# Shaping a minibinder for a DUF3298 domain-containing protein

A methionine sits among the strands at this binding site, with a long, flexible sulfur-containing side chain that a partner can lean against. It belongs to the target, a DUF3298 domain-containing protein from Actinomycetes. All structures here are modelled, and all outcomes are predicted from those models rather than measured.

Target sequence: MTGHGLRLPTGLTRRARAYLTAYAVRRAVWSPEQHRRHWHRSGLPDAAIERLAAFQGRWGGLELPPTPEYEGGPLVLDAADPAVTDALGPHFEAGKPRQTVAYRFTVDGTGRFGILAQDSWVALHASTEGWVESAALRRLADSLPAEVRMATGPKIDGLPDRYGLRPLPEVAGLADGWWRGKDTLLAIYRGEARLFGNPQYQTAYLYLGIEDLTEHLRLGVS

Starting binder: MSDSDDDDEDDEIDEILEKLIKILRKLLKKVAKSGNFDVEAYFEIKAAIRKLQVILKNRRARR

A model of the two together, with the target as the first chain:
Amino acid sequence: MTGHGLRLPTGLTRRARAYLTAYAVRRAVWSPEQHRRHWHRSGLPDAAIERLAAFQGRWGGLELPPTPEYEGGPLVLDAADPAVTDALGPHFEAGKPRQTVAYRFTVDGTGRFGILAQDSWVALHASTEGWVESAALRRLADSLPAEVRMATGPKIDGLPDRYGLRPLPEVAGLADGWWRGKDTLLAIYRGEARLFGNPQYQTAYLYLGIEDLTEHLRLGVS
Amino acid sequence: MSDSDDDDEDDEIDEILEKLIKILRKLLKKVAKSGNFDVEAYFEIKAAIRKLQVILKNRRARR
């Protein structure tokens, strides 16, 4: 059974834990201690080593279903390739892309989860938890009977106010986000548009007419 | 009720939509792999995929 025996980080919503239990698989990857030994021998600073090891202990080996956005996301959450850039500070790769894309998935020195291309970086979520919560919300929204509308461009930033929606705090505050109303979900994806400087490609999905939305958000996908 | 007759046509339409999405994803991958990354083409192909996905989702919600 997928997710059987899976140890999950604390701090996820019940919905996100249900998502991981139902759909996630744990793959064999280096342990935190294997990362410590390897990177210490490579001369990486202790603080950077501990960030990679902590990520690996919490997320290492977790494979989610392909996300609809970001060309499926990372194949497996698996810390790699620590780097320091003058402009961006320390980063490490959070997992190899599932499909060839023009960017990498990285975690910065404060734990923000984002996408990196050359000298450009966009923080999508404040944490890896936010990435997982966003994936869980998308799976839920796509599974529910609802009418979906799509909008693009800078005008999408006004949609939460236009529809009287409140942000879901677990995914709020950075490039990507989710909002809700009584029977409405809204997703806004800004990451790739910001990364490549094309704000007209910011994309929103509005899910309308969802019965029992509060209960679905509490329990998650079944 | 004419549900069985409409189901055959609707199933064929949905199958074609899925095939179109698959073809566009192949094209997107090739654009992403190009050494001369064409950002505009990348986003226009993604927009087309997204539109087709929304059409398919809404058709299934009505059935």
């Amino acid at each position: 059974m997928t997710g059987h025996g899976l140890r999950l980080p604390t701090g996820l919503t019940r919905r996100a834990r249900a998502y991981l239990t139902a759909y996630a698989v744990r793959r064999a990857v280096w342990s935190p201690e294997q990362h410590r030994r390897h990177w210490h021998r490579s001369g990486l600073p202790d603080a950077a080593i501990e960030r990679l090891a902590a990520f690996q202990g919490r997320w290492g080996g977790l494979e989610l279903p392909p996300t609809p956005e970001y060309e499926g996301g990372p194949l497996v959450l698996d810390a790699a390739d620590p780097a320091v850039t003058d402009a961006l500070g320390p980063h490490f790769e959070a997992g190899k892309p599932r499909q060839t894309v023009a960017y990498r998935f990285t975690v910065d020195g404060t734990g923000r989860f984002g996408i990196l291309a050359q000298d450009s970086w966009v923080a999508l979520h404040a944490s890896t938890e936010g990435w997982v919560e966003s994936a869980a919300l998308r799976r839920l929204a796509d599974s529910l009977p609802a009418e979906v509308r799509m909008a693009t461009g800078p005008k999408i930033d006004g949609l939460p106010d236009r529809y009287g929606l409140r942000p879901l705090p677990e995914v709020a505050g950075l490039a990507d986000g989710w909002w809700r109303g009584k029977d409405t979900l809204l997703a806004i994806y800004r990451g790739e548009a910001r990364l490549f400087g094309n704000p007209q490609y910011q994309t929103a999905y509005l899910y309308l007419g969802i019965e029992d939305l509060t209960e679905h958000l509490r329990l998650g996908v079944s | 009720m004419s549900d069985s007759d409409d189901d055959d046509e609707d199933d064929e339409i949905d199958e074609i939509l899925e095939k179109l999405i698959k073809i566009l994803r192949k094209l997107l991958k090739k654009v992403a792999k190009s050494g001369n990354f064409d950002v505009e083409a990348y986003f226009e192909i993604k927009a087309a995929i997204r539109k087709l996905q929304v059409i398919l989702k809404n058709r299934r919600a009505r059935r």

The binder has 63 residues and two helices. Below, every residue numbered above 63 belongs to the target, and the rest belong to the binder. Helix 2 runs from the target's Phe196 and Tyr201, past Glu69 and Glu192, to the strands carrying Val148, Tyr205 and that methionine, Met150. Each design is built on the best design so far and compared with it.

## E40Y, E44L and N58T

What do these three mutations along helix 2 do?

Prediction: The design ranks far lower. Originally, Glu40 grazes Tyr201, Glu44 packs against it and hydrogen-bonds to it, and Asn58 rests on Val148 and bonds to its backbone. Leucine cannot supply Glu44's hydrogen bond, and threonine may not reproduce Asn58's. The variant has no reliable modelled pose, however, so the cause is uncertain.

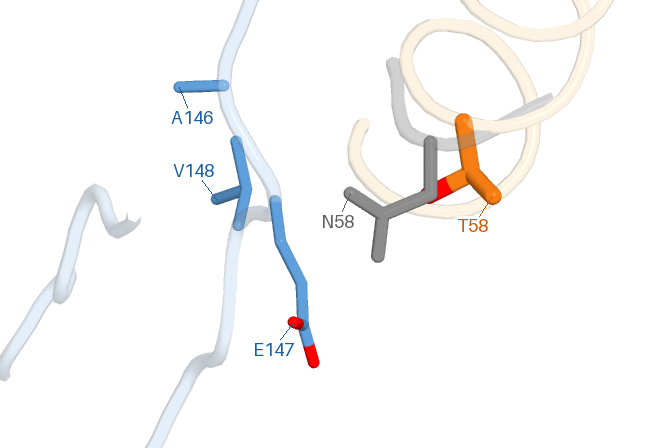
N58T near the target's Ala146, Glu147 and Val148, with the old side chain gray, the new one orange and target residues blue. Only one of the repeated predictions is pictured each time, with dashes for its possible hydrogen bonds; the text counts only contacts that most of the models share.

## F37L, K57L and N58K

How does a loop mutation fare with two late in helix 2?

Prediction: This combination ranks lower. Leu37 keeps phenylalanine's contact with Phe196 but misses Ala102. Leu57 retains Asp142 while losing Val148 and the Leu144 backbone bond, and Lys58 only brushes Val148, without asparagine's hydrogen bond. Arg50 also leaves Met150 and Tyr205. A looser hold on the strands may be responsible, but no single mutation can be blamed.

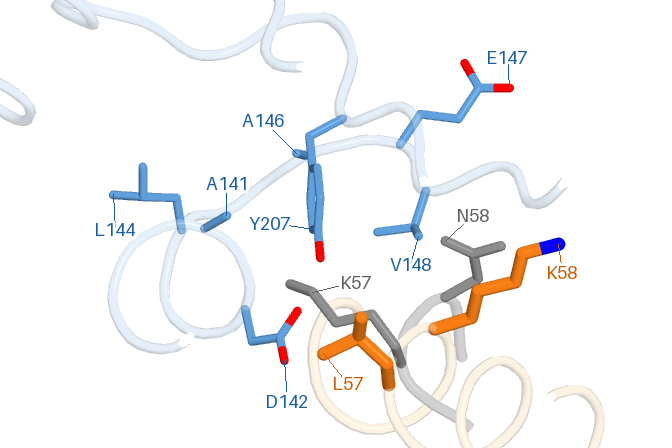
K57L and N58K near Asp142, Leu144 and Val148.

## Q53R

What happens when Gln53 in helix 2 becomes arginine?

Prediction: The design ranks higher. Glutamine has no lasting target contact, whereas arginine packs on Pro68 and hydrogen-bonds to its backbone, probably thanks to its longer reach. Arg50 gains a salt bridge to Glu192 while losing its hydrogen bond to Tyr205, and Leu28 now meets Glu71. Q53R is carried forward.

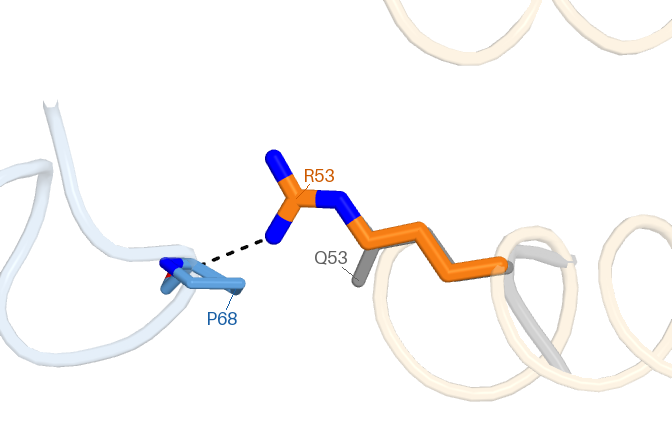
Q53R beside Pro68.

## L28I, A32G and K33I

What follows from changing three residues of helix 1?

Prediction: The ranking is about the same. Ile28 moves from leucine's partner, Glu71, to Thr100 and Val101, while positions 32 and 33 both lose Thr100. Arg25 picks up Gln99. This edge of the interface seems able to trade contacts. The mutations are not kept.

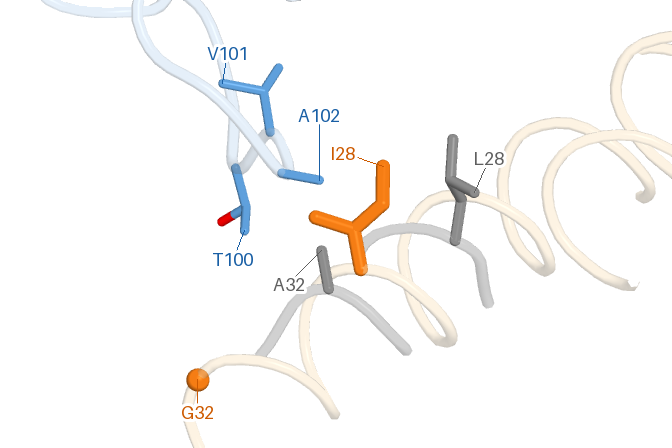
L28I and A32G near Thr100, Val101 and Ala102, with the old binder laid onto the new pose.

## L28V, F37Q and K57Q

How do mutations spread over both helices and the loop compare?

Prediction: They rank about level with the best design so far. The shorter Val28 loses Glu71, and Gln37 keeps Ala102 but leaves Phe196. Gln57 still packs on Asp142 and Val148, bonding to the backbone of Ala141 instead of Leu144 and Ala146. New contacts from Arg25 and Lys29 may offset the losses. Nothing is carried forward.

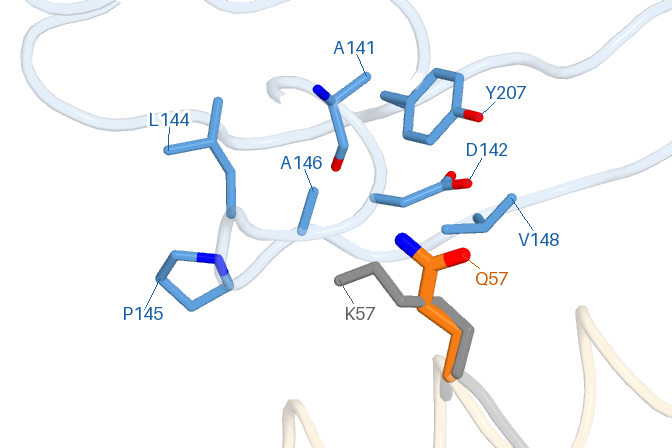
K57Q near Ala141, Asp142 and Val148.

## E40K, Y42K and F43L

What comes of two lysines and a leucine early in helix 2?

Prediction: The result ranks lower. Position 40 grazes Tyr201 either way, but Lys42 lacks tyrosine's hydrogen bond to Glu192. Phe43 spans Glu192, Ala193, Phe196, Asn198 and Tyr201, while leucine reaches only Asn198 and Tyr201. Phe37 also loses Phe196. This patch probably suits broad aromatic rings, though the mutations are not tested separately.

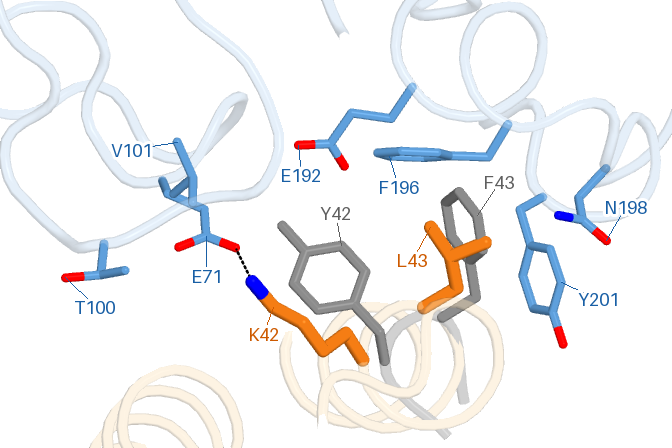
F43L and Y42K near Glu192, Phe196, Asn198 and Tyr201.

## K57Y

How does tyrosine compare with lysine late in helix 2?

Prediction: The two rank about equally. Tyr57 preserves the packing on Asp142 and Val148 and the Leu144 backbone bond, swaps the Ala146 bond for one to Ala141, and adds packing on Tyr207. The position appears to have room for a ring without needing one. Lysine stays.

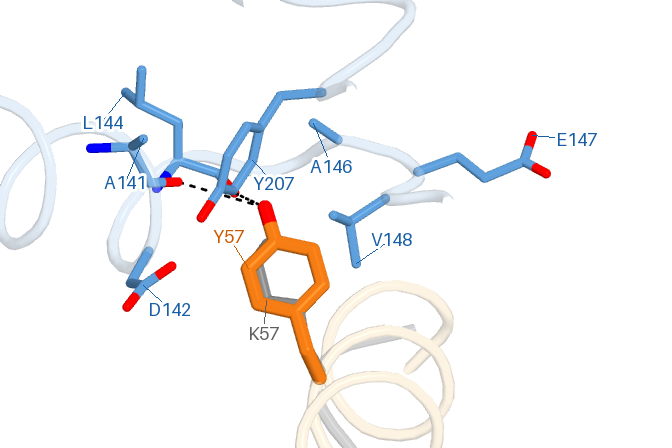
K57Y near Asp142, Val148 and Tyr207.

## D8E

What is the effect of lengthening an acidic residue early in helix 1?

Prediction: The ranking hardly moves. Neither aspartate nor glutamate contacts the target steadily, and the charge is unchanged. Ala32 loses Thr100, apparently at little cost. Asp8 stays.

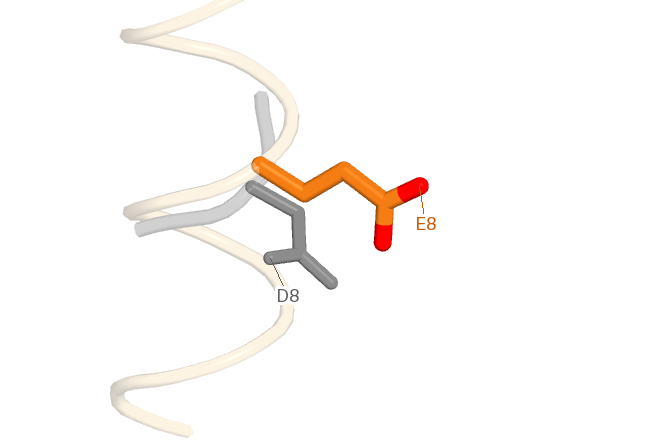
D8E, with no target residue close enough to draw.

## N58E

What happens when Asn58 in helix 2 becomes glutamate?

Prediction: The design ranks far lower. Glu58 still hydrogen-bonds to the Val148 backbone but no longer packs on that residue. Arg50 loses its packing on Met150, as does Lys57 on Asp142. A negative charge near Glu147 may be unwelcome. Since threonine and lysine also appear in lower-ranking designs, the strand may favor asparagine's particular size and neutral amide.

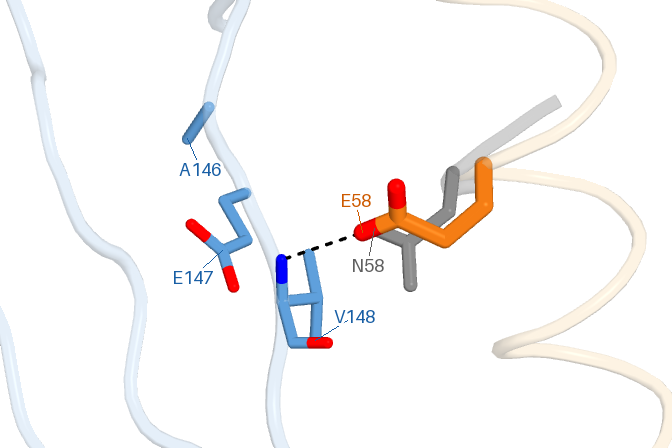
N58E beside Ala146, Glu147 and Val148.

## R50F

How does an aromatic ring fare in the middle of helix 2?

Prediction: Phenylalanine ranks far lower than arginine. Arg50 forms salt bridges with Glu69 and Glu192, hydrogen-bonds to Thr203, and packs on Met150, Thr203 and Tyr205. Phe50 packs on Pro68, Glu69, Met150 and Tyr205 but supplies none of the polar interactions. Tyr42 also switches from Glu192 to Glu71. This acidic pocket likely needs a positive charge as well as bulk.

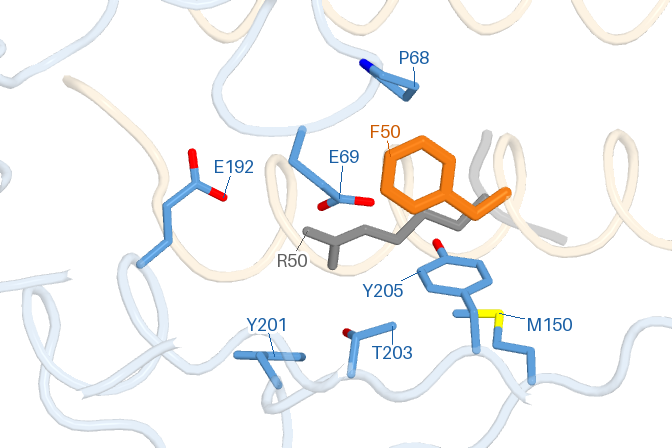
R50F among Glu69, Met150, Glu192, Thr203 and Tyr205.

## R25E, K29Y and R53I

What do two mutations in helix 1 and one in helix 2 do together?

Prediction: Together they rank lower. Glu25 loses arginine's faint contacts with Glu71 and Gln99, while Tyr29 settles on Gln99, which lysine only brushes. The short, branched Ile53 loses both the packing and the hydrogen bond at Pro68. That may undo the benefit of Q53R, although the charge reversal near Glu71 could also contribute.

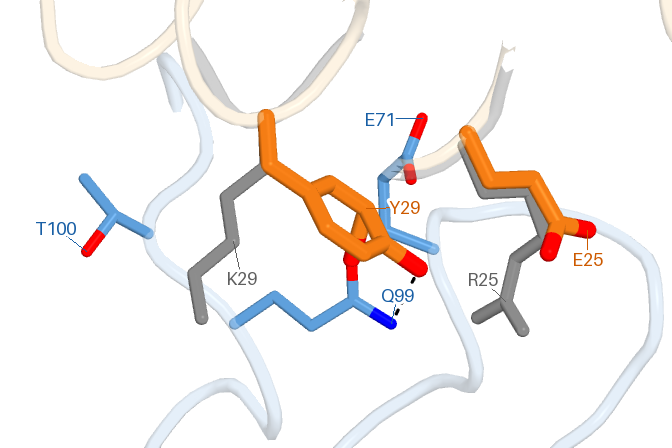
K29Y and R25E near Glu71, Gln99 and Thr100.

## R53M

How does methionine compare with arginine at position 53?

Prediction: There is little difference in rank. Met53 keeps the packing on Pro68 without the backbone hydrogen bond, and Arg50 loses Met150 and its Glu192 salt bridge. Alongside glutamine and isoleucine, neither of which holds Pro68, this suggests that reaching the proline matters more than charge. Arginine stays.

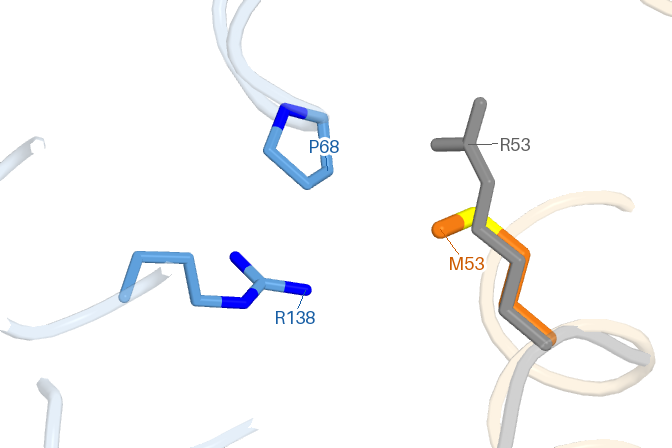
R53M near Pro68 and Arg138.

## L20E, K46L and K57L

What results from a glutamate in helix 1 and two leucines in helix 2?

Prediction: This design ranks higher. Position 20 remains out of contact. Leu46 gives up lysine's salt bridges to Glu71 and Glu192, and Leu57 packs on Asp142 and Val148 without lysine's backbone bonds. Arg53 trades its Pro68 hydrogen bond for a salt bridge to Asp142, despite approaching the positive Arg138.

That new pairing may help, as may leucine's tendency to form helices, but the contacts do not clearly explain the gain. K57L also appears in an earlier, lower-ranking design and is never tested alone. All three mutations are carried forward.

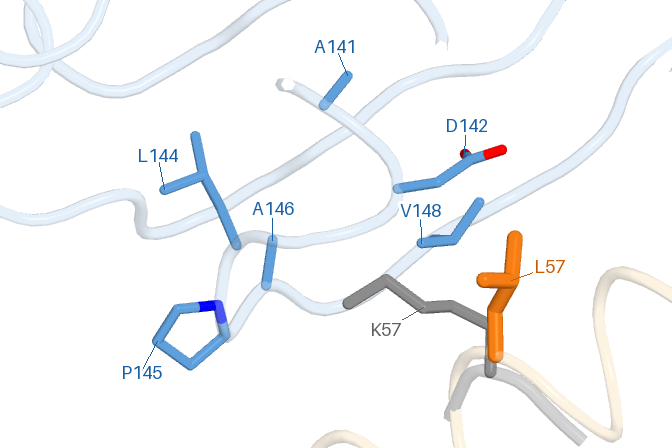
K57L near Asp142 and Val148.

## K33E, K51L and V54G

What happens with one mutation in helix 1 and two facing the target's strands?

Prediction: The ranking falls far lower. Beforehand, Lys33 rests on Thr100, Lys51 on Met150, and Val54 on Val148, Met150 and Tyr205. Glycine removes that hydrophobic side chain and tends to destabilize helices, making V54G a plausible cause. The variant cannot be placed with confidence, though, and the other mutations may contribute.

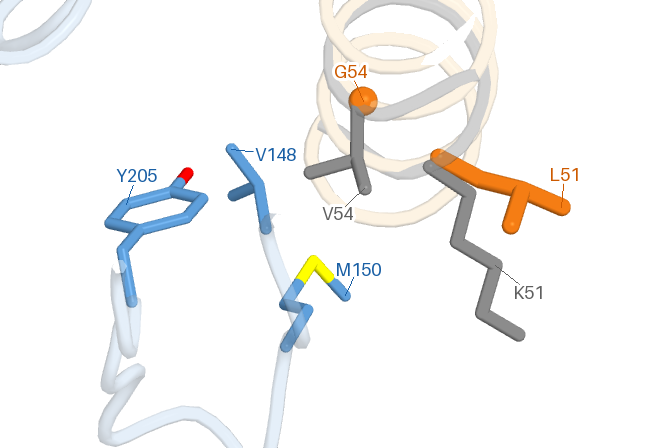
V54G and K51L near Val148, Met150 and Tyr205, with the variant laid onto the earlier design's pose.

## K29E

What does reversing a charge in helix 1 do?

Prediction: The design ranks about the same. Glu29 packs on Thr100 as lysine does and adds hydrogen bonds to its side chain and backbone. These may gain little because they compete with water at the interface's edge. Lys29 stays.

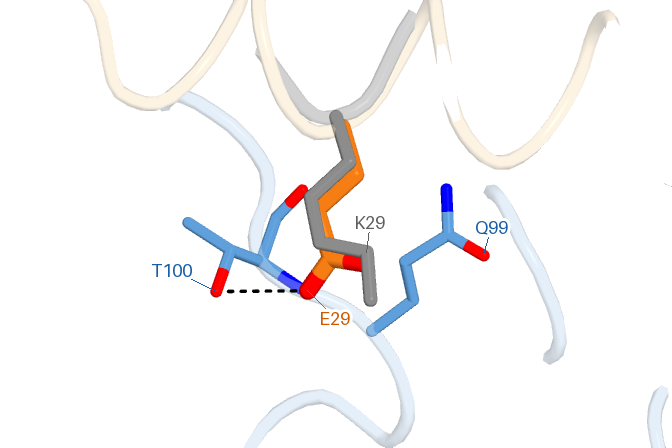
K29E beside Gln99 and Thr100.

## A61L

How does a larger side chain near the end of helix 2 fare?

Prediction: The rank is essentially unchanged. Alanine just brushes Pro145 and Ala146, while leucine packs on both and on Glu147. The contacts do not explain why this brings no gain. Ala61 stays.

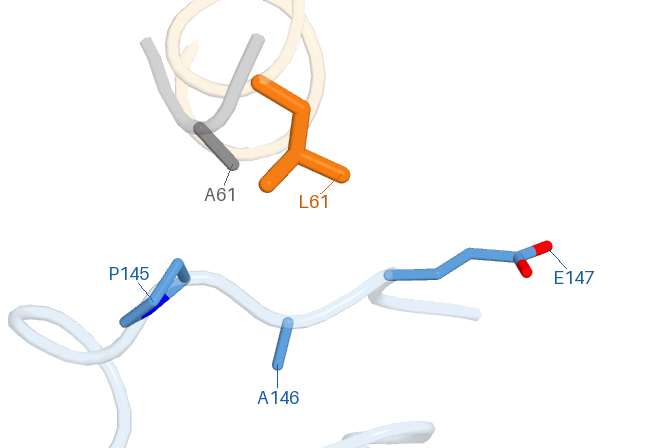
A61L against Pro145, Ala146 and Glu147.

## The best design overall

The best design carries L20E, K46L, Q53R and K57L. It ranks higher than the start, and its interface is modelled with confidence.

Final binder: MSDSDDDDEDDEIDEILEKEIKILRKLLKKVAKSGNFDVEAYFEILAAIRKLRVILLNRRARR

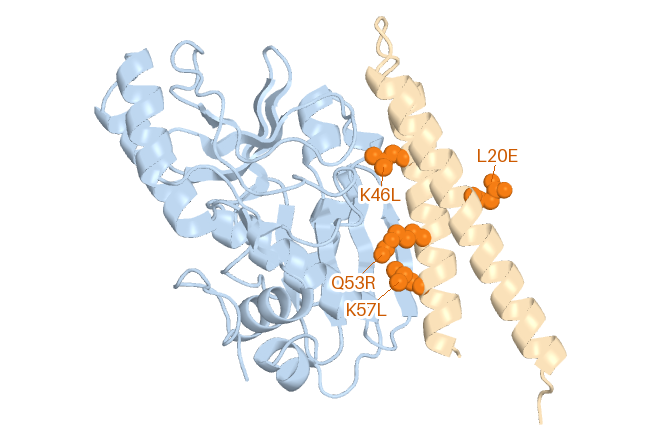
The whole final complex, with the target pale blue, the binder pale orange and the side chains that differ from the start as orange spheres.

## What this target wants

The predictions favor an interface carried by helix 2. The clearest preferences are arginine at position 50, pairing with Glu69 and Glu192, and asparagine at 58, against Val148. Position 53 benefits from a long side chain that reaches Pro68, either arginine or methionine.

With less certainty, because they are only changed alongside other residues, the predictions favor hydrophobic Val54 on Val148, Met150 and Tyr205, aromatic Phe43 on Phe196 and Tyr201, and hydrogen bonds from Tyr42 to Glu192 and Glu44 to Tyr201. Position 57 accepts varied side chains, position 46 can do without its salt bridges, and helix 1 tolerates several mutations.

The modelled results argue against phenylalanine at 50 and glutamate at 58 and, more tentatively, against shrinking positions 43 and 54. Extra contacts at 29, 57 or 61 do not by themselves improve predicted binding.